Target, a metal-binding protein from Pseudomonadota (possibly a single domain of it): MSRQWTLLGADGQPFLSDRPGSLGGHRRSHIYGRLDCPVALRLIAKGHDLRRNRVFFLDEVSACAAGYRPCARCLPEAYKRWKADLGDMD

Starting nanobody (VHH) binder: QVQLVESGGGLVQAGGSLRLSCAASGSIRGINAMGWYRQAPGKERELVAAIIRFNPSTYYADSVKGRFTISRDNAKNTVYLQMNSLKPEDTAVYYCAAQKAGSPSAYWGQGTQVTVSS

The two are predicted to dock like this:
Amino acid sequence: MSRQWTLLGADGQPFLSDRPGSLGGHRRSHIYGRLDCPVALRLIAKGHDLRRNRVFFLDEVSACAAGYRPCARCLPEAYKRWKADLGDMD
Amino acid sequence: QVQLVESGGGLVQAGGSLRLSCAASGSIRGINAMGWYRQAPGKERELVAAIIRFNPSTYYADSVKGRFTISRDNAKNTVYLQMNSLKPEDTAVYYCAAQKAGSPSAYWGQGTQVTVSS
């Protein structure tokens, strides 16, 4: 039996995947980022709440469709595009 | 309040094509992604395709890969679903959905019927 991981899908619902997630997210802040994001790792080390509220996505479209936005620190290019697009909708 | 207006549905023979459109209006600031779901009678709603507004990232369900193409026109706040090589199993009500960053739920259109006859 292959290992499975619980990921969050583009519809915001958990599902079982044969692949591990490529992105991490914080369920309460709705920010997604790299698995090795230093901000996320530091917050996990500081408290149980972030550790218990960490979610994982296969890809960026899944994270965005689930209502998450890119982390400014570990995904600066995606964040800049997200921010610019936000301003253009004004 | 986001309003989503779908168009382009209808009746088509198997092997044919249809192009769905979904225009977003109202309080659209913060929409990160838009997409299409479909629901056939007696089945659960399934995500068909999705696209991000700020990156060229797309998702397709396995059942439609190679046949359907999602695209966007951000200036018009509109997404399109080009549906080629249609099959009877594609028959469903197709719903446009839009997701804002930080919102717990998506906004939904009223749906448009797509019927593919054999």

The site comprised two helical stretches of the target, around E60–A66 and A78–M89, and loop residues including D11, G67–P70 and D90. The binder met it with all three complementarity-determining regions (CDRs) and framework residue Y37. Numbering is sequential along each chain, not by an antibody scheme.

All structures and binding effects described here were computed, not measured. Each candidate was made from and compared with the reference, the best design up to that point.

## Candidate 1: F54→M

F54→M, in CDR2, reduced predicted binding. The phenyl ring had lain against target C64, P70, R81, W82 and D85, spanning both helices. Methionine touched target E60 and R81 and made a backbone hydrogen bond with the latter, which apparently did not make up for the lost nonpolar contacts.

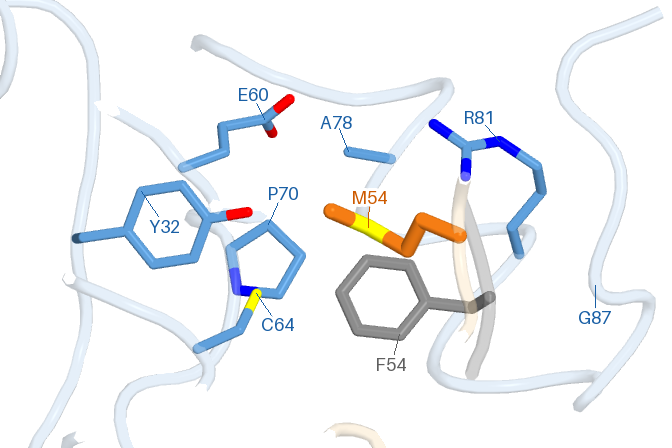
F54→M near target E60, C64 and R81, with the old side chain gray, the new one orange and target residues blue. Dashes in these pictures mark polar contacts in a single prediction; the text follows the consensus of the predictions, so the two can differ.

## Candidate 2: F54→G

With F54→G, predicted binding was greatly reduced. The binder could not be placed reliably, so its new contacts were unknown. Removing the side chain presumably emptied the space between target C64, P70 and W82.

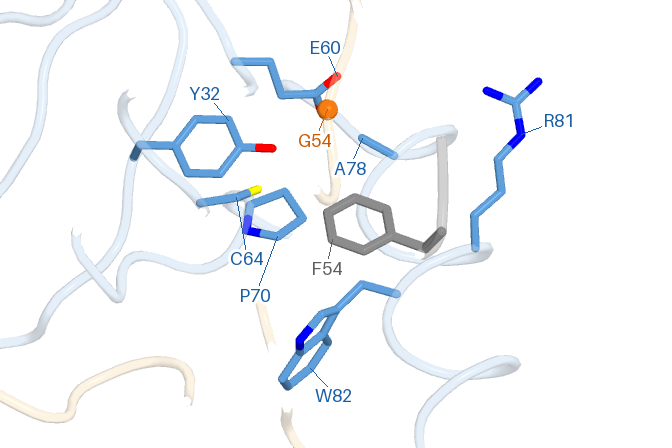
F54→G, overlaid on the reference pose, with target C64, P70 and W82.

## Candidate 3: I52→V and Y59→A

Together, I52→V and Y59→A in CDR2 improved predicted binding, and both entered the reference. The smaller side chains kept their partners: target E60, V61 and C64 for valine, and target V61 for alanine. Elsewhere, binder N32 gained contact with target C64 and binder A101 with target W82, while binder Y37 left target D11. Less bulk may have let the loops settle better, but this candidate did not separate the two changes.

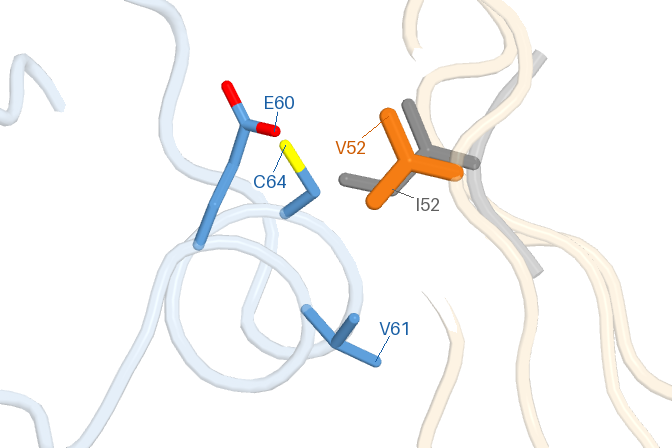
I52→V beside target E60, V61 and C64.

## Candidate 4: F54→Y

The change F54→Y reduced predicted binding. Tyrosine kept most of the ring's contacts, lost target A78 and formed a hydrogen bond to target Y32. That bond may not have repaid the cost of moving a hydroxyl from water into largely nonpolar surroundings.

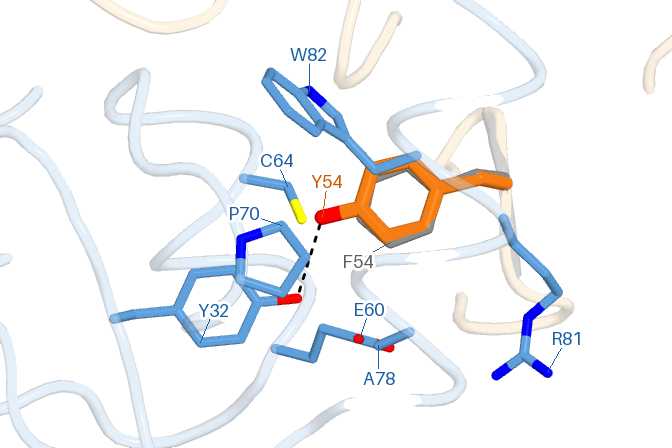
F54→Y among target Y32, C64, P70 and W82.

## Candidate 5: R53→K and K100→R

R53→K in CDR2 and K100→R in CDR3 left predicted binding essentially unchanged, and neither was kept. Binder R53 had formed a salt bridge with target D85, whereas lysine only grazed D85 and M89. Either residue at binder position 100 made marginal contact with target G67. The salt bridge therefore seemed dispensable, at least with the positive charge preserved.

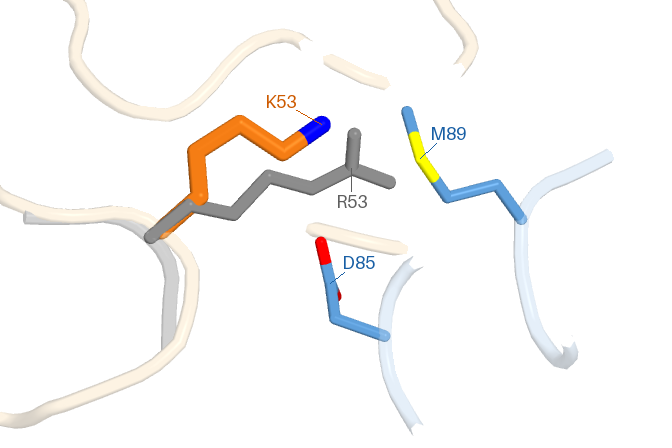
R53→K with target D85 and M89.

## Candidate 6: R53→K and F54→K

When R53→K was paired with F54→K, predicted binding was sharply reduced, and no dependable model of the complex emerged. Since lysine at binder position 53 had been tolerated in candidate 5, the likelier cause was a charge replacing the ring that lay against target C64, P70 and W82.

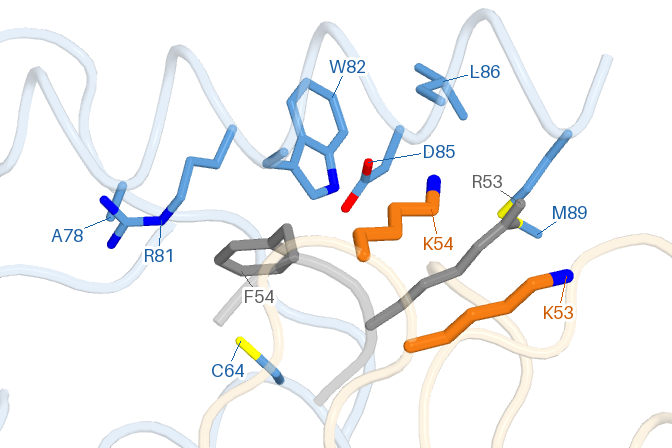
R53→K and F54→K near target C64, W82, D85 and M89.

## Candidate 7: V52→E

V52→E greatly reduced predicted binding and left the binder's placement uncertain. Valine had rested against target E60, V61 and C64. A glutamate there would probably be partly buried and repelled by the like charge of target E60.

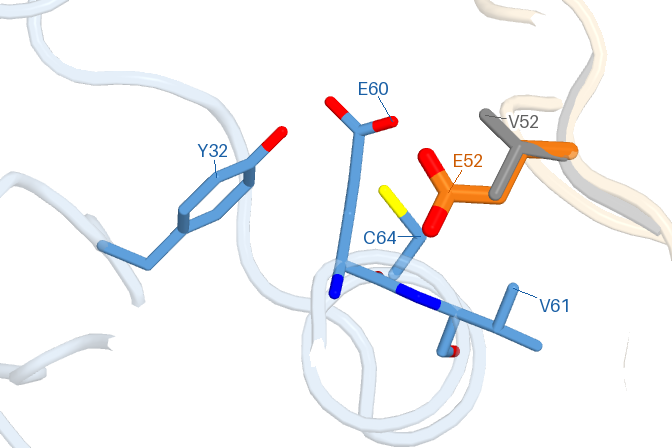
V52→E, overlaid on the reference pose, with target E60, V61 and C64.

## Candidate 8: A106→K

After A106→K in CDR3, predicted binding was improved, and this candidate became the reference. Alanine had made no consistent contact, whereas lysine hydrogen-bonded to the backbone of target A10 and A65. Its long, amine-tipped side chain plausibly suited carbonyl oxygens that a methyl group could neither reach nor bond with. Binder N55 also regained a hydrogen bond to target R81.

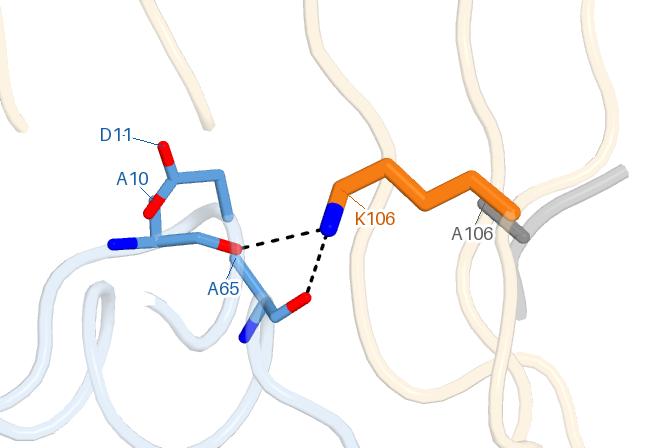
A106→K with target A10, D11 and A65.

## Candidate 9: K106→N

K106→N reduced predicted binding by a large margin. The hydrogen bonds to the backbone of target A10 and A65 gave way to a faint contact with A65. Asparagine can also donate hydrogen bonds, so the loss pointed to lysine's length, its charge or both.

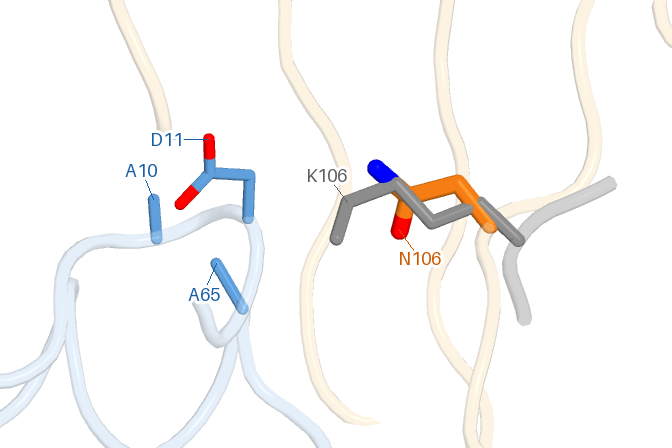
K106→N beside target A10, D11 and A65.

## Candidate 10: F54→L and K106→T

Combining F54→L with K106→T strongly reduced predicted binding and gave no credible bound arrangement. The binder lost both the flat ring between the target helices and the amine that had reached target A10 and A65. The share due to each change could not be assigned.

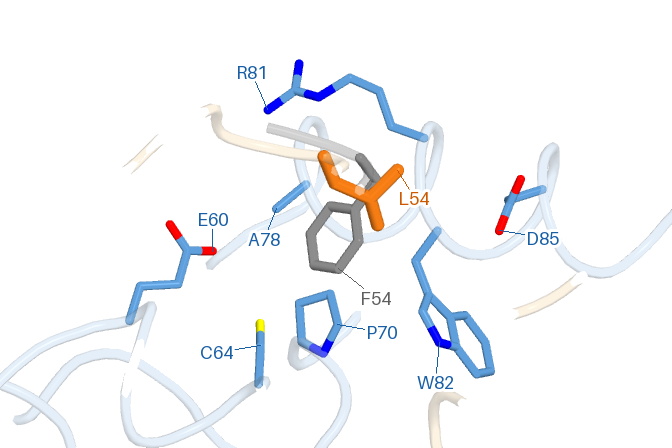
F54→L among target C64, P70, R81 and W82.

## Candidate 11: F54→R

With F54→R, predicted binding was greatly reduced. Arginine formed salt bridges with target D85 and D88 but gave up the ring's contacts with C64, P70 and W82. Binder N32 also lost its hydrogen bond to the backbone of target Y68. The new ion pairs appeared to be a poor exchange for nonpolar packing.

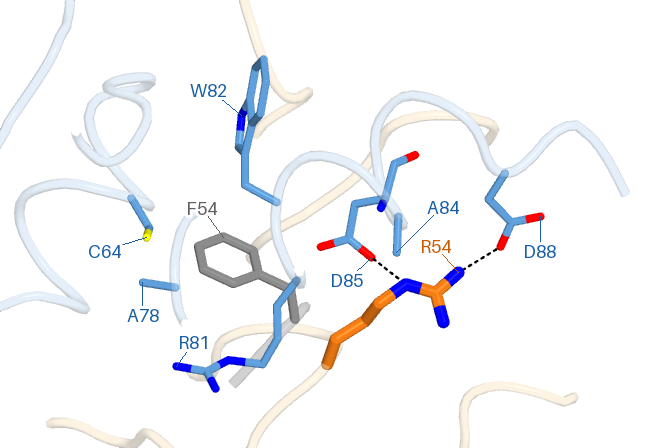
F54→R near target R81, W82, D85 and D88.

## Candidate 12: V52→I

The reversion V52→I left predicted binding about unchanged, so valine stayed. Both branched hydrophobic residues contacted target E60, V61 and C64. This suggested that Y59→A had supplied most of the gain in candidate 3, although the reference had since acquired K106.

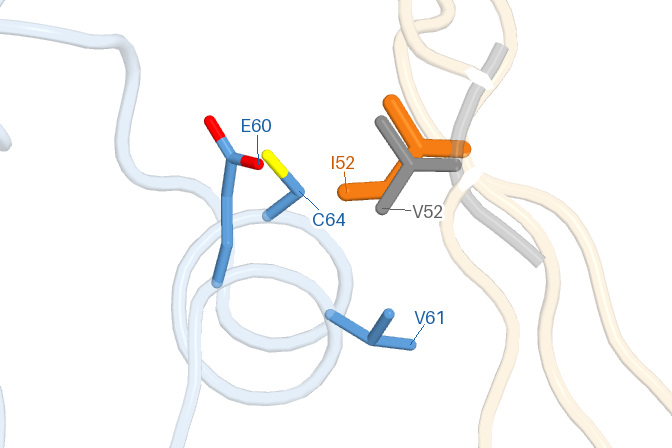
V52→I with target E60, V61 and C64.

## Candidate 13: A101→V

A101→V in CDR3 improved predicted binding and was carried forward. Alanine had only brushed target G67, R69 and W82, whereas valine sat against R69 and W82. Its extra methyl groups probably filled a gap beside the tryptophan ring. In CDR1, binder I28 and R29 also gained contact with target M89 and L86, respectively.

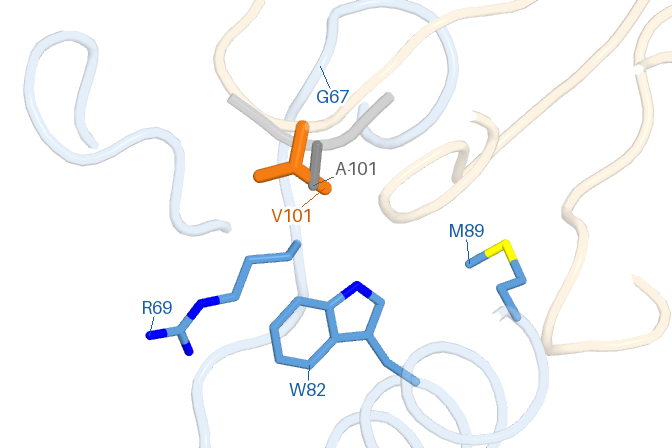
A101→V near target G67, R69 and W82.

## Candidate 14: P56→F

For P56→F in CDR2, predicted binding was effectively unchanged, and proline was retained. Neither residue engaged the target consistently, so the added ring apparently had no surface to cover. Binder N55 lost contacts with target E60 and R81 without an evident net cost.

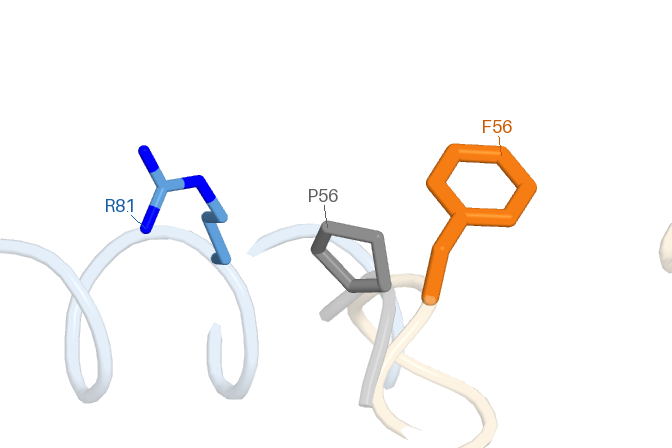
P56→F shown with target R81.

## Candidate 15: A33→V

In CDR1, A33→V reduced predicted binding. Both residues lay against target C64 and A65, so the direct contacts did not explain the result. Valine may have crowded an already filled space, since binder N32 lost its bond to the backbone of target Y68, and binder F54 and Q99 parted from target D85 and A66, respectively.

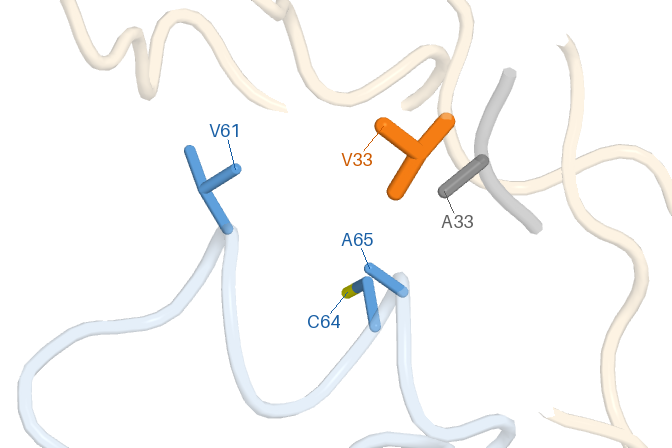
A33→V beside target V61, C64 and A65.

## Candidate 16: R29→L and K106→I

With R29→L in CDR1 and K106→I in CDR3, predicted binding was reduced. Leucine kept contact with target L86 and added M89 but gave up the salt bridge to D90. Isoleucine touched target D11 in place of lysine's bonds to the A10 and A65 backbone. Either loss of polar pairing could have been responsible.

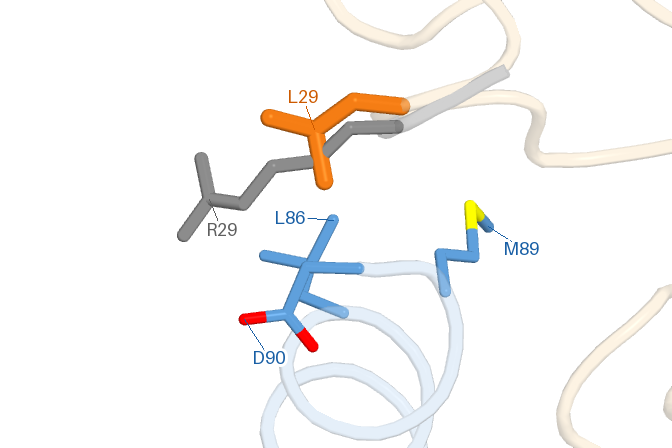
R29→L with target L86, M89 and D90.

## Final design and site preferences

The best design overall was candidate 13, carrying I52→V, Y59→A, A101→V and A106→K. Its predicted binding was greatly improved over the start, and its interface was modelled with confidence.

Final sequence: QVQLVESGGGLVQAGGSLRLSCAASGSIRGINAMGWYRQAPGKERELVAAIVRFNPSTAYADSVKGRFTISRDNAKNTVYLQMNSLKPEDTAVYYCAAQKVGSPSKYWGQGTQVTVSS

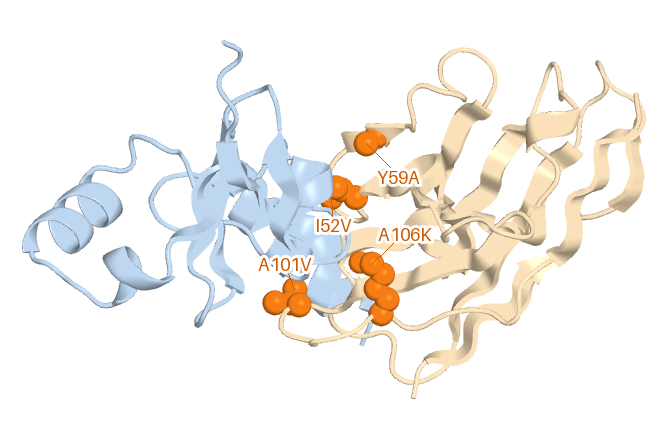
The final complex, with the target pale blue, the binder pale orange and side chains that differ from the start as orange spheres.

The predictions favored phenylalanine at binder position 54, against target C64, P70 and W82, over every replacement tried. Around it, they favored valine or isoleucine at 52, alanine at 33 and probably a small residue at 59. In CDR3, they preferred valine at 101, against target R69 and W82, and lysine at 106, reaching the backbone of target A10 and A65. Binder N32 and G102, which were never varied, supplied hydrogen bonds to the backbone of target Y68 and G67, respectively.

The predictions disfavored charge, a hydroxyl or loss of the ring at binder position 54, an acid at 52, extra bulk at 33 and shorter, uncharged residues at 106. Positions 53, 56 and 100 tolerated the changes tried. Overall, larger side chains were favored where the target lay just out of reach and the added group matched its chemistry.